The target is a DUF1330 domain-containing protein from Mycobacteriaceae.

Target sequence: MTELPDISGALNDFPADAPVQMVNLLKFKEPDGLDSYLQYGAGVAPLLERAGAKVRYGGSMPAVLLGEEAKPWWDVILIVEYPTPAAFLEMVTSEEYAAVHVHRAAALERGELIATSNWPLTA

Starting minibinder: SREELIRLAAEAFRLLIRTLRDIGDRRNAAFAEEVFSRFEKRKNVPSAIWFLSLSGVMLSDINTPVFRRFRRVLERLIREYERSQQ

Modelled complex:
């Protein structure tokens, strides 16, 4: 994991009563990082359900169509929506999450967790 | 039994891969083949269920006979896994 800002502080700028979308950009360690991440996925799934979170998008095998790199640095993108920033914080600070997070940490050569909000467009 | 869970997971993987090939998604078919290869070696059923379930959600717009069979096999796998945990 690269160095992150204070998660709680960074989320204070997001609307407290609106969903937050967490963009996960993931590069797996060779040779077994993907196995570890799949184990993390199995372990975290009930915690996501309890938090009210939804995986909105999963993508793999990326190709660069416009850019200077032949391919992106990451292998997989996952976008997980939490109903509020507080739901995310409660999950990630829980003892149950700490128990499964070791598998995520073991899986990643490089990872970024980026919070976003819905773009407020109207018809 | 564990043997039944492994058999169901393997069947679900094959149906998923066939679905991806049928719709022309060669890159994700290759990715699913890699995950299936890891499952064959390690036989980690909870990890397989997670990947297969996520794939089912991501492909929810697909309504081919092969994919409908995938969903039925996955549903059976999940039920059998839950029973084995009691």
């Amino acid at each position: 994991m690269t160095e992150l800002p204070d998660i709680s502080g960074a989320l204070n700028d997001f609307p407290a009563d609106a969903p937050v979308q967490m963009v996960n950009l993931l590069k797996f360690k060779e040779p077994d990082g993907l196995d570890s991440y799949l184990q993390y996925g199995a372990g975290v799934a009930p915690l996501l359900e309890r938090a009210g979170a939804k995986v909105r998008y999963g993508g793999s095998m990326p190709a660069v169509l416009l850019g200077e790199e032949a391919k992106p640095w990451w292998d997989v993108i996952l976008i997980v929506e939490y109903p509020t920033p507080a739901a995310f914080l409660e999950m990630v600070t829980s003892e149950e999450y700490a128990a499964v997070h070791v598998h995520r940490a073991a899986a990643l050569e490089r990872g970024e967790l980026i919070a976003t909000s819905n773009w407020p467009l109207t018809a | 039994s564990r043997e039944e869970l492994i058999r169901l997971a393997a069947e679900a993987f094959r149906l998923l891969i066939r679905t991806l090939r049928d719709i022309g998604d060669r890159r994700n078919a290759a990715f699913a083949e890699e995950v299936f290869s890891r499952f064959e070696k390690r036989k980690n059923v909870p990890s397989a269920i997670w990947f297969l379930s996520l794939s089912g959600v991501m492909l929810s717009d697909i309504n081919t006979p092969v994919f409908r069979r995938f969903r039925r096999v996955l549903e059976r796998l999940i039920r059998e896994y839950e029973r084995s945990q009691q």

All structures and effects on binding described here are computer predictions rather than measurements.

## Candidate 1: P46R, S47D, F51H

All three swaps lie in the binder's third helix. P46 grazes the target's A42, S47 hydrogen-bonds to the backbone of target L38 and Q39, and both S47 and F51 rest against L38.

The candidate underperforms the starting design in silico by a wide margin, with no reliable binding pose. Charged and polar groups probably suit this greasy patch poorly, though the three effects cannot be separated. The start remains the working design.

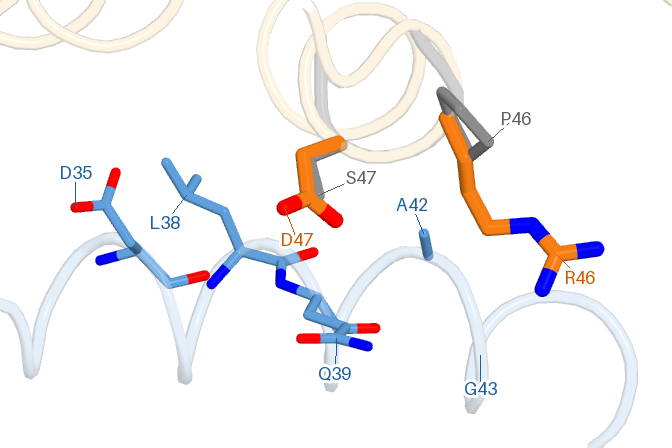
S47D and P46R, overlaid on the earlier pose near target L38, Q39 and A42, with old side chains gray, new ones orange and target residues blue. The close-ups each come from a single predicted structure, whose polar contacts are dashed; the discussion ignores those that don't recur across predictions.

## Candidate 2: W50F, V73A

W50, in the binder's third helix, covers target Y37, L38, G41 and A42 and hydrogen-bonds to the G41 backbone. V73, in the fourth helix, has no lasting target contact.

This pair outperforms the start in silico and becomes the working design. F50 retains L38, G41 and A42 but gives up Y37 and the hydrogen bond, while binder S47 loses its bond to L38. A73 stays off the interface. A smaller ring seems sufficient here, but the contacts do not explain the gain.

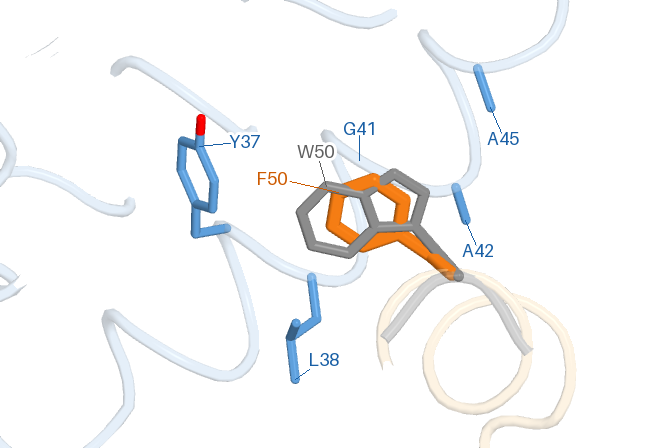
W50F beside target Y37, L38, G41 and A42.

## Candidate 3: N28A, R38V, R42K

In the binder's second helix, N28 hydrogen-bonds to target S60. R38 bonds to the target's P31 backbone, leans on its L34 and forms a salt bridge with its D35. R42 pairs with both D32 and D35.

In silico, the trio outperforms the working design and replaces it. A28 makes no steady contact, V38 sits against D35, and K42 touches D35 while keeping the D32 salt bridge. Binder F31 now reaches target V76, and binder E34 meets target L34. Shorter side chains may let the helix settle into more nonpolar contact.

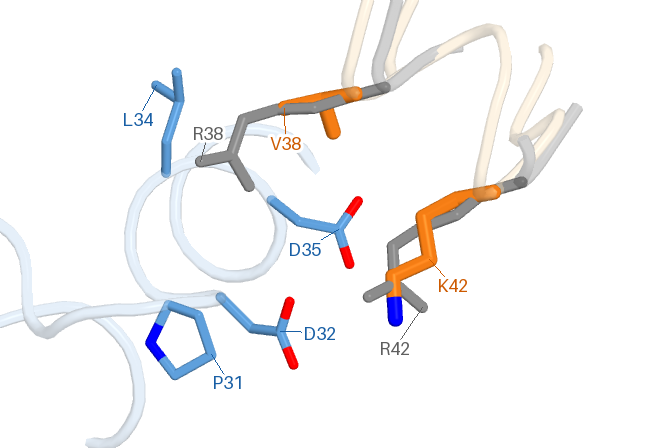
R38V and R42K near target P31, D32, L34 and D35.

## Candidate 4: K42Y, P46M

The binder's K42 pairs with target D32 and lies against D35, while P46 only skims target A42.

The result underperforms heavily in silico and is set aside. No dependable pose emerges. Tyrosine cannot supply a positive charge to the two aspartates, and losing proline may alter the start of the third helix. Either could be responsible.

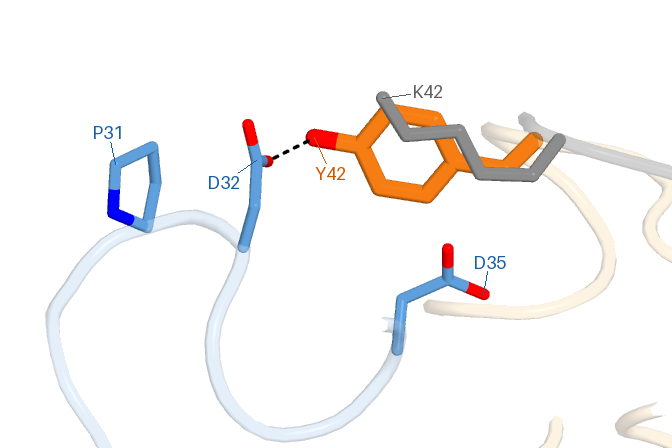
K42Y with target P31, D32 and D35.

## Candidate 5: R27V, A30E

Binder R27, in the second helix, lies along target M61 and hydrogen-bonds to the loop backbone at M61 and P62. A30, a turn away, brushes M61.

The candidate falls far short, underperforming in silico, and is dropped. The model cannot place it with confidence. Valine has neither arginine's reach nor its hydrogen-bond donors, and glutamate brings a charge close to methionine, so both plausibly disturb this edge of the interface.

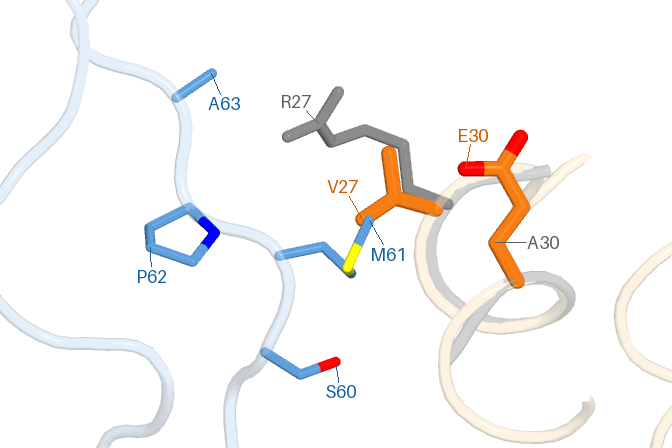
R27V and A30E overlaid on the earlier pose, by target S60, M61, P62 and A63.

## Candidate 6: F31I, L54W

These swaps change two hydrophobic binder residues. F31 spans target L34, S60 and V76, and L54, in the third helix, meets V55 on a target strand.

Together they underperform badly in silico, leaving the working design unchanged. The pose is uncertain. Isoleucine may fail to fill the space of a flat ring, and tryptophan may be too bulky beside V55, suggesting that shape matters as well as hydrophobicity.

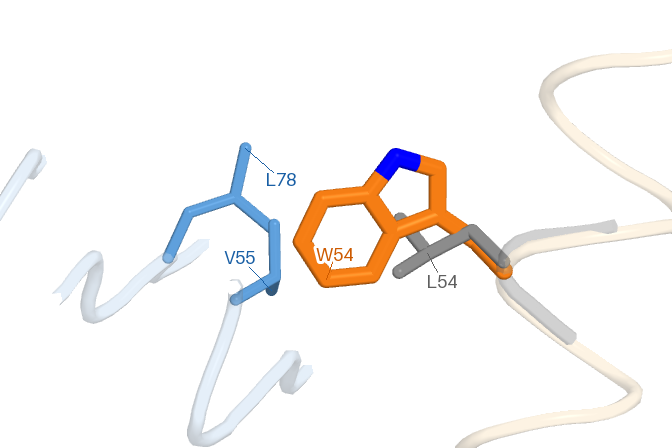
L54W overlaid on the earlier pose, near target V55 and L78.

## Candidate 7: V38R, K42R, F50W

Three binder positions return to their starting residues. V38 touches target D35, K42 contacts D32 and D35, and F50 covers L38, G41 and A42.

The candidate performs about level with the working design in silico and is not adopted. Both arginines regain their salt bridges and W50 its Y37 contact and G41 hydrogen bond, while binder E34 loses touch with target L34. The extra polar bonds bring no net predicted benefit. Only N28A and V73A distinguish this candidate from the start, so they may account for much of the earlier progress.

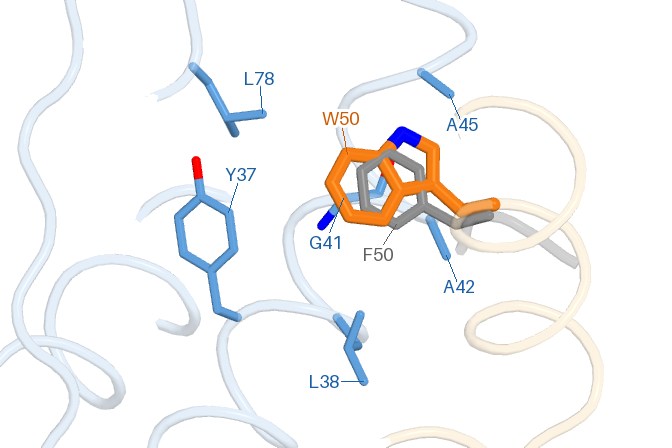
F50W against target Y37, L38, G41 and A42.

## Candidate 8: F31M, K42N, F50N

Binder F31 contacts target L34, S60 and V76, K42 forms the D32 salt bridge, and F50 lies over the target helix at L38, G41 and A42.

This combination underperforms severely in silico and is discarded. It has no trustworthy pose. Two rings and a positive charge vanish at once, and the small, polar asparagine seems a poor cover for the flat surface that glycine and alanine present.

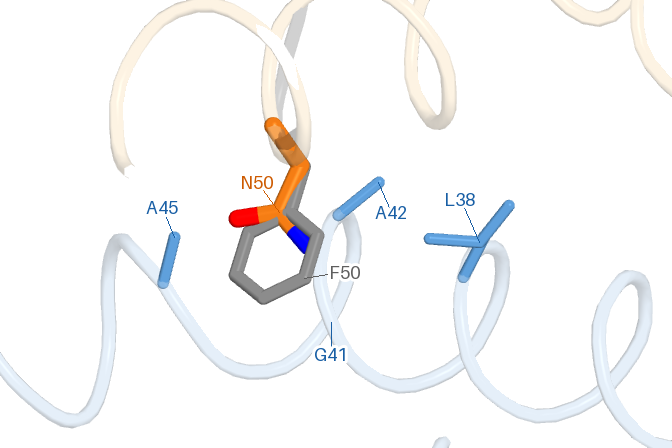
F50N overlaid on the earlier pose, facing target L38, G41, A42 and A45.

## Candidate 9: S47G

Binder S47, early in the third helix, touches target L38 and hydrogen-bonds to the Q39 backbone.

The single swap outperforms the working design in silico and is carried forward. G47 has only glancing contact with L38 and A42, but binder K42 now lies against target D32, and N44, in the preceding binder loop, touches and hydrogen-bonds to D35. Removing the side chain probably lets this corner sit closer to the target, more than repaying the lost bond.

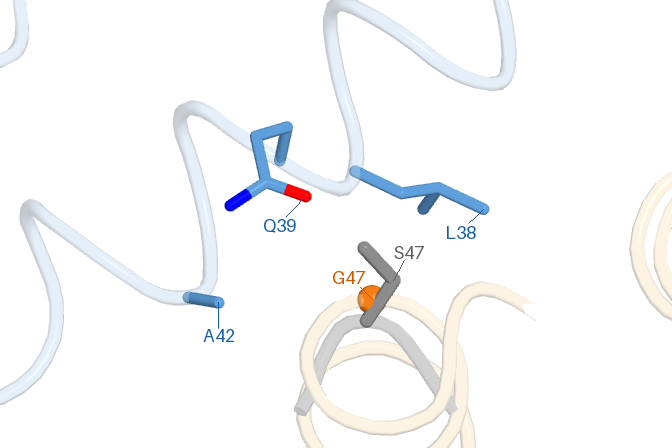
S47G next to target L38, Q39 and A42.

## Candidate 10: M58K

Farther along the binder's third helix, M58 rests on V55 and Y57 of the target strand.

Lysine underperforms in silico, so methionine stays. K58 hydrogen-bonds to the target's R56 backbone but loses both nonpolar contacts, and binder F51 slips away from target L38. The side chains are similar in length, which suggests that this site prefers an uncharged, greasy tip.

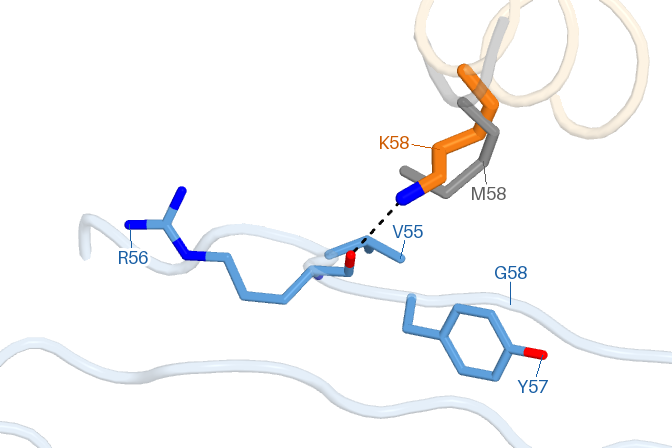
M58K along target V55, R56, Y57 and G58.

## Candidate 11: R27G, A30V, P46V

Binder R27 lies against target M61 and bonds to its backbone. A30 and P46 lightly touch target M61 and A42, respectively.

In silico the candidate underperforms by a large margin, and it is not kept. V30 and V46 make firmer contact with M61 and A42, whereas G27 merely brushes S60 and M61. The added contact apparently cannot offset losing arginine's hold on the loop, and glycine and valine may also make the helices less stable.

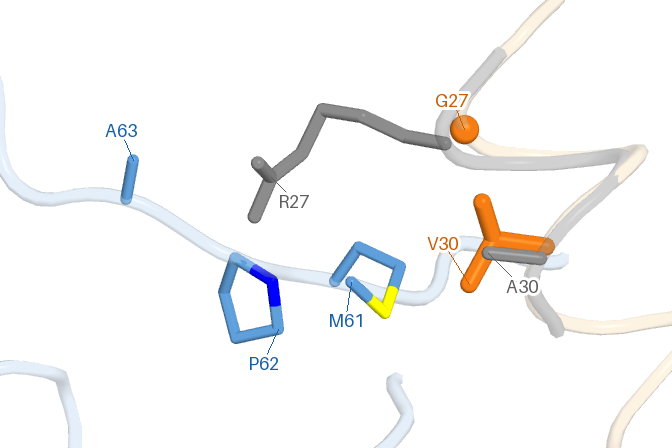
R27G and A30V beside target M61, P62 and A63.

## Candidate 12: E34M, V35W, N44S

In the binder's second helix, E34 touches target L34, and V35 grazes target L34 and L38. Binder N44 hydrogen-bonds to target D35 and Q39.

The working design stays, as this candidate underperforms it sharply in silico. No convincing pose is found. Tryptophan may crowd the space by the two leucines, and serine may be too short to reproduce asparagine's bonds.

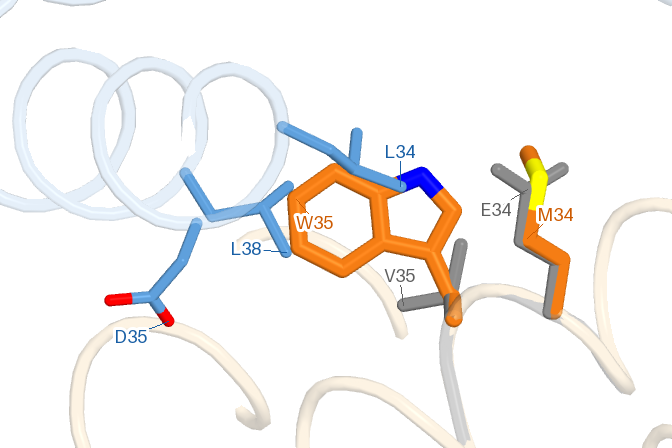
V35W and E34M overlaid on the earlier pose, near target L34, D35 and L38.

## Candidate 13: F31A, K42R, P46V

Binder F31 now sits against target S60, M61 and V76. K42 contacts D32 and D35, and P46 skims A42.

These swaps underperform greatly in silico and are rejected. The binder's placement is unresolved. Arginine at 42 was tolerated in candidate 7, and valine at 46 allowed a pose in candidate 11, so the gap left by F31A is the leading suspect, though it is not tested alone.

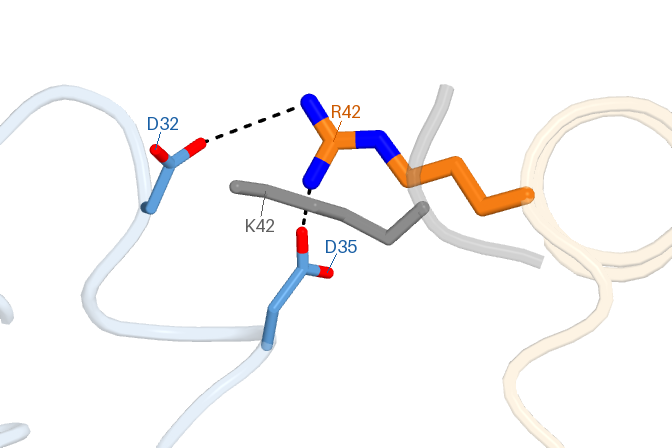
K42R with target D32 and D35.

## Candidate 14: R27L, F51K

Binder R27 holds the target loop at M61, and F51 leans on target L38.

The pair underperforms steeply in silico and goes no further. Its pose cannot be assigned reliably. Leucine could touch methionine but its side chain cannot hydrogen-bond to the backbone, while lysine puts a charge beside L38. Both are plausible costs.

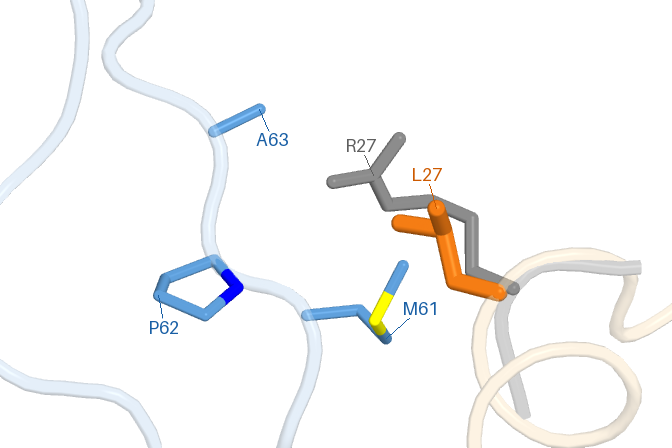
R27L overlaid on the earlier pose, by target M61, P62 and A63.

## Candidate 15: E34L, F51Y, V57S

Binder E34 touches target L34, and F51 touches target L38. V57, in the third helix, has no persistent partner on the target.

The candidate outperforms the working design in silico and takes its place. The new leucine meets target L34, Y51 only brushes L38, and S57 remains out of contact. Binder M58 gains a contact with target G58. Matching leucine with leucine is an appealing explanation, but the credit belongs to the set.

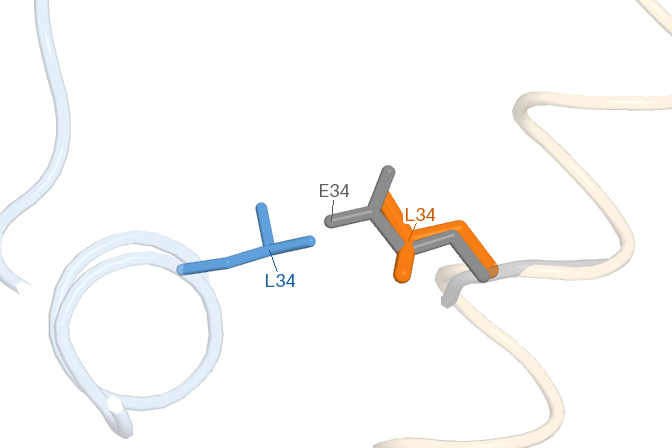
E34L facing target L34.

## Candidate 16: F31Y, K42L, F50Y

Binder F31 contacts target L34, S60, M61 and V76. K42 pairs with D32, and F50 covers L38, G41 and A42.

The candidate underperforms substantially in silico and is passed over. Y50 keeps the same partners, and L42 touches both aspartates without a salt bridge. Y31 and binder L34 both lose target L34, although binder A30 and Y51 firm up against M61 and L38. The missing charge and the burial of new hydroxyls are possible causes.

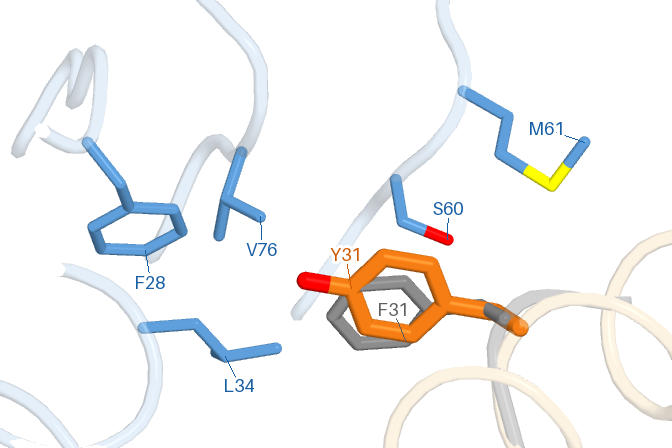
F31Y among target F28, L34, S60, M61 and V76.

## Candidate 17: T19I, V35I, M58N

T19, in the binder's first helix, has no steady target contact. V35 grazes target L34 and L38, and M58 lies on target Y57 and G58.

A large drop follows: the candidate underperforms in silico and is abandoned. I19 stays off the interface and I35 engages both leucines, but N58 loses the strand. As with lysine, a polar replacement for M58 seems costly, although I35 could also be crowding its neighbors.

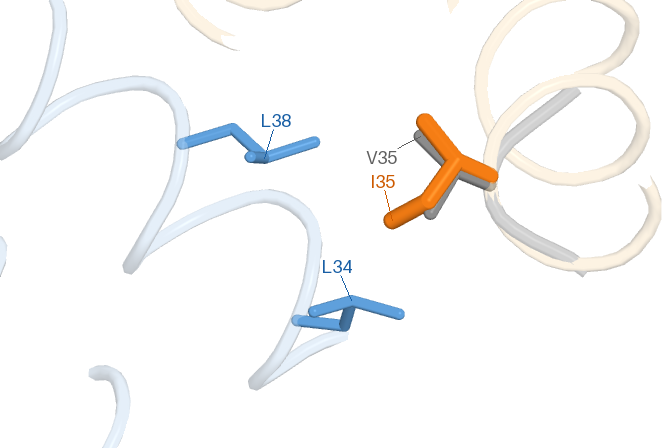
V35I beside target L34 and L38.

## Candidate 18: P46I, L54M, M58V

Along the binder's third helix, P46 brushes target A42, L54 meets V55, and M58 covers Y57 and G58.

This set underperforms markedly in silico, and the working design stands. I46 and binder Y51 press more firmly on target A42 and L38, but neither M54 nor V58 keeps a steady contact. Losing the strand probably outweighs those additions, with valine too short to stand in for methionine.

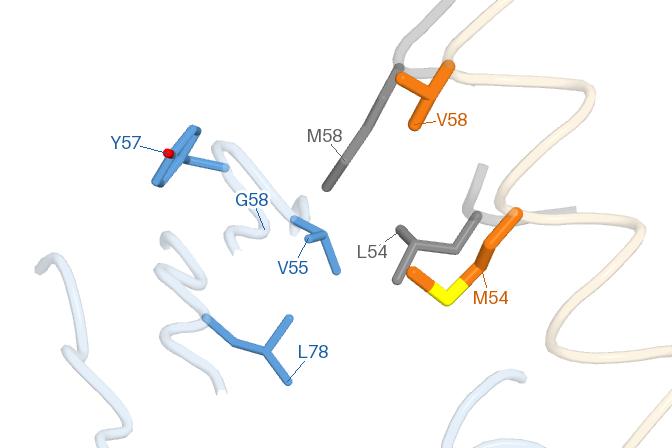
M58V and L54M near target V55, Y57, G58 and L78.

## What the target asks of a binder

The best design is candidate 15, which carries N28A, E34L, R38V, R42K, S47G, W50F, F51Y, V57S and V73A. It far outperforms the start in silico, with a confidently predicted interface.

Final sequence: SREELIRLAAEAFRLLIRTLRDIGDRRAAAFAELVFSVFEKKKNVPGAIFYLSLSGSMLSDINTPVFRRFRRALERLIREYERSQQ

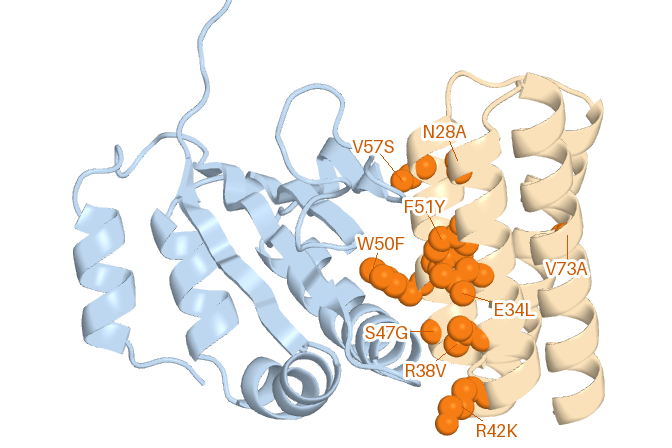
The final complex, with the target pale blue, the binder pale orange and side chains that differ from the start as orange spheres.

The predictions favor a nonpolar center. Binder F31 spans target L34, S60, M61 and V76, with a leucine at binder position 34 alongside. F50 covers target L38, G41 and A42, where tryptophan also appears workable. L54 and the long, uncharged M58 reach the target strand from V55 to G58.

At the edges, they favor R27 for the M61 backbone, a positive residue at 42 for target D32, and N44 for target D35. Position 38 can do without a salt bridge, with valine touching D35. Glycine is preferred to serine at 47, and alanine is well accepted at 28.

The predictions argue against lysine at 58 and, less directly, against replacing R27, F31, P46 or L54, enlarging V35, shortening M58, removing the charge at 42, or putting charge near target L38. Those warnings rest on combined swaps, so individual blame is uncertain. Overall, close nonpolar fit with a few well-placed polar anchors is favored over simply adding hydrogen bonds or bulk.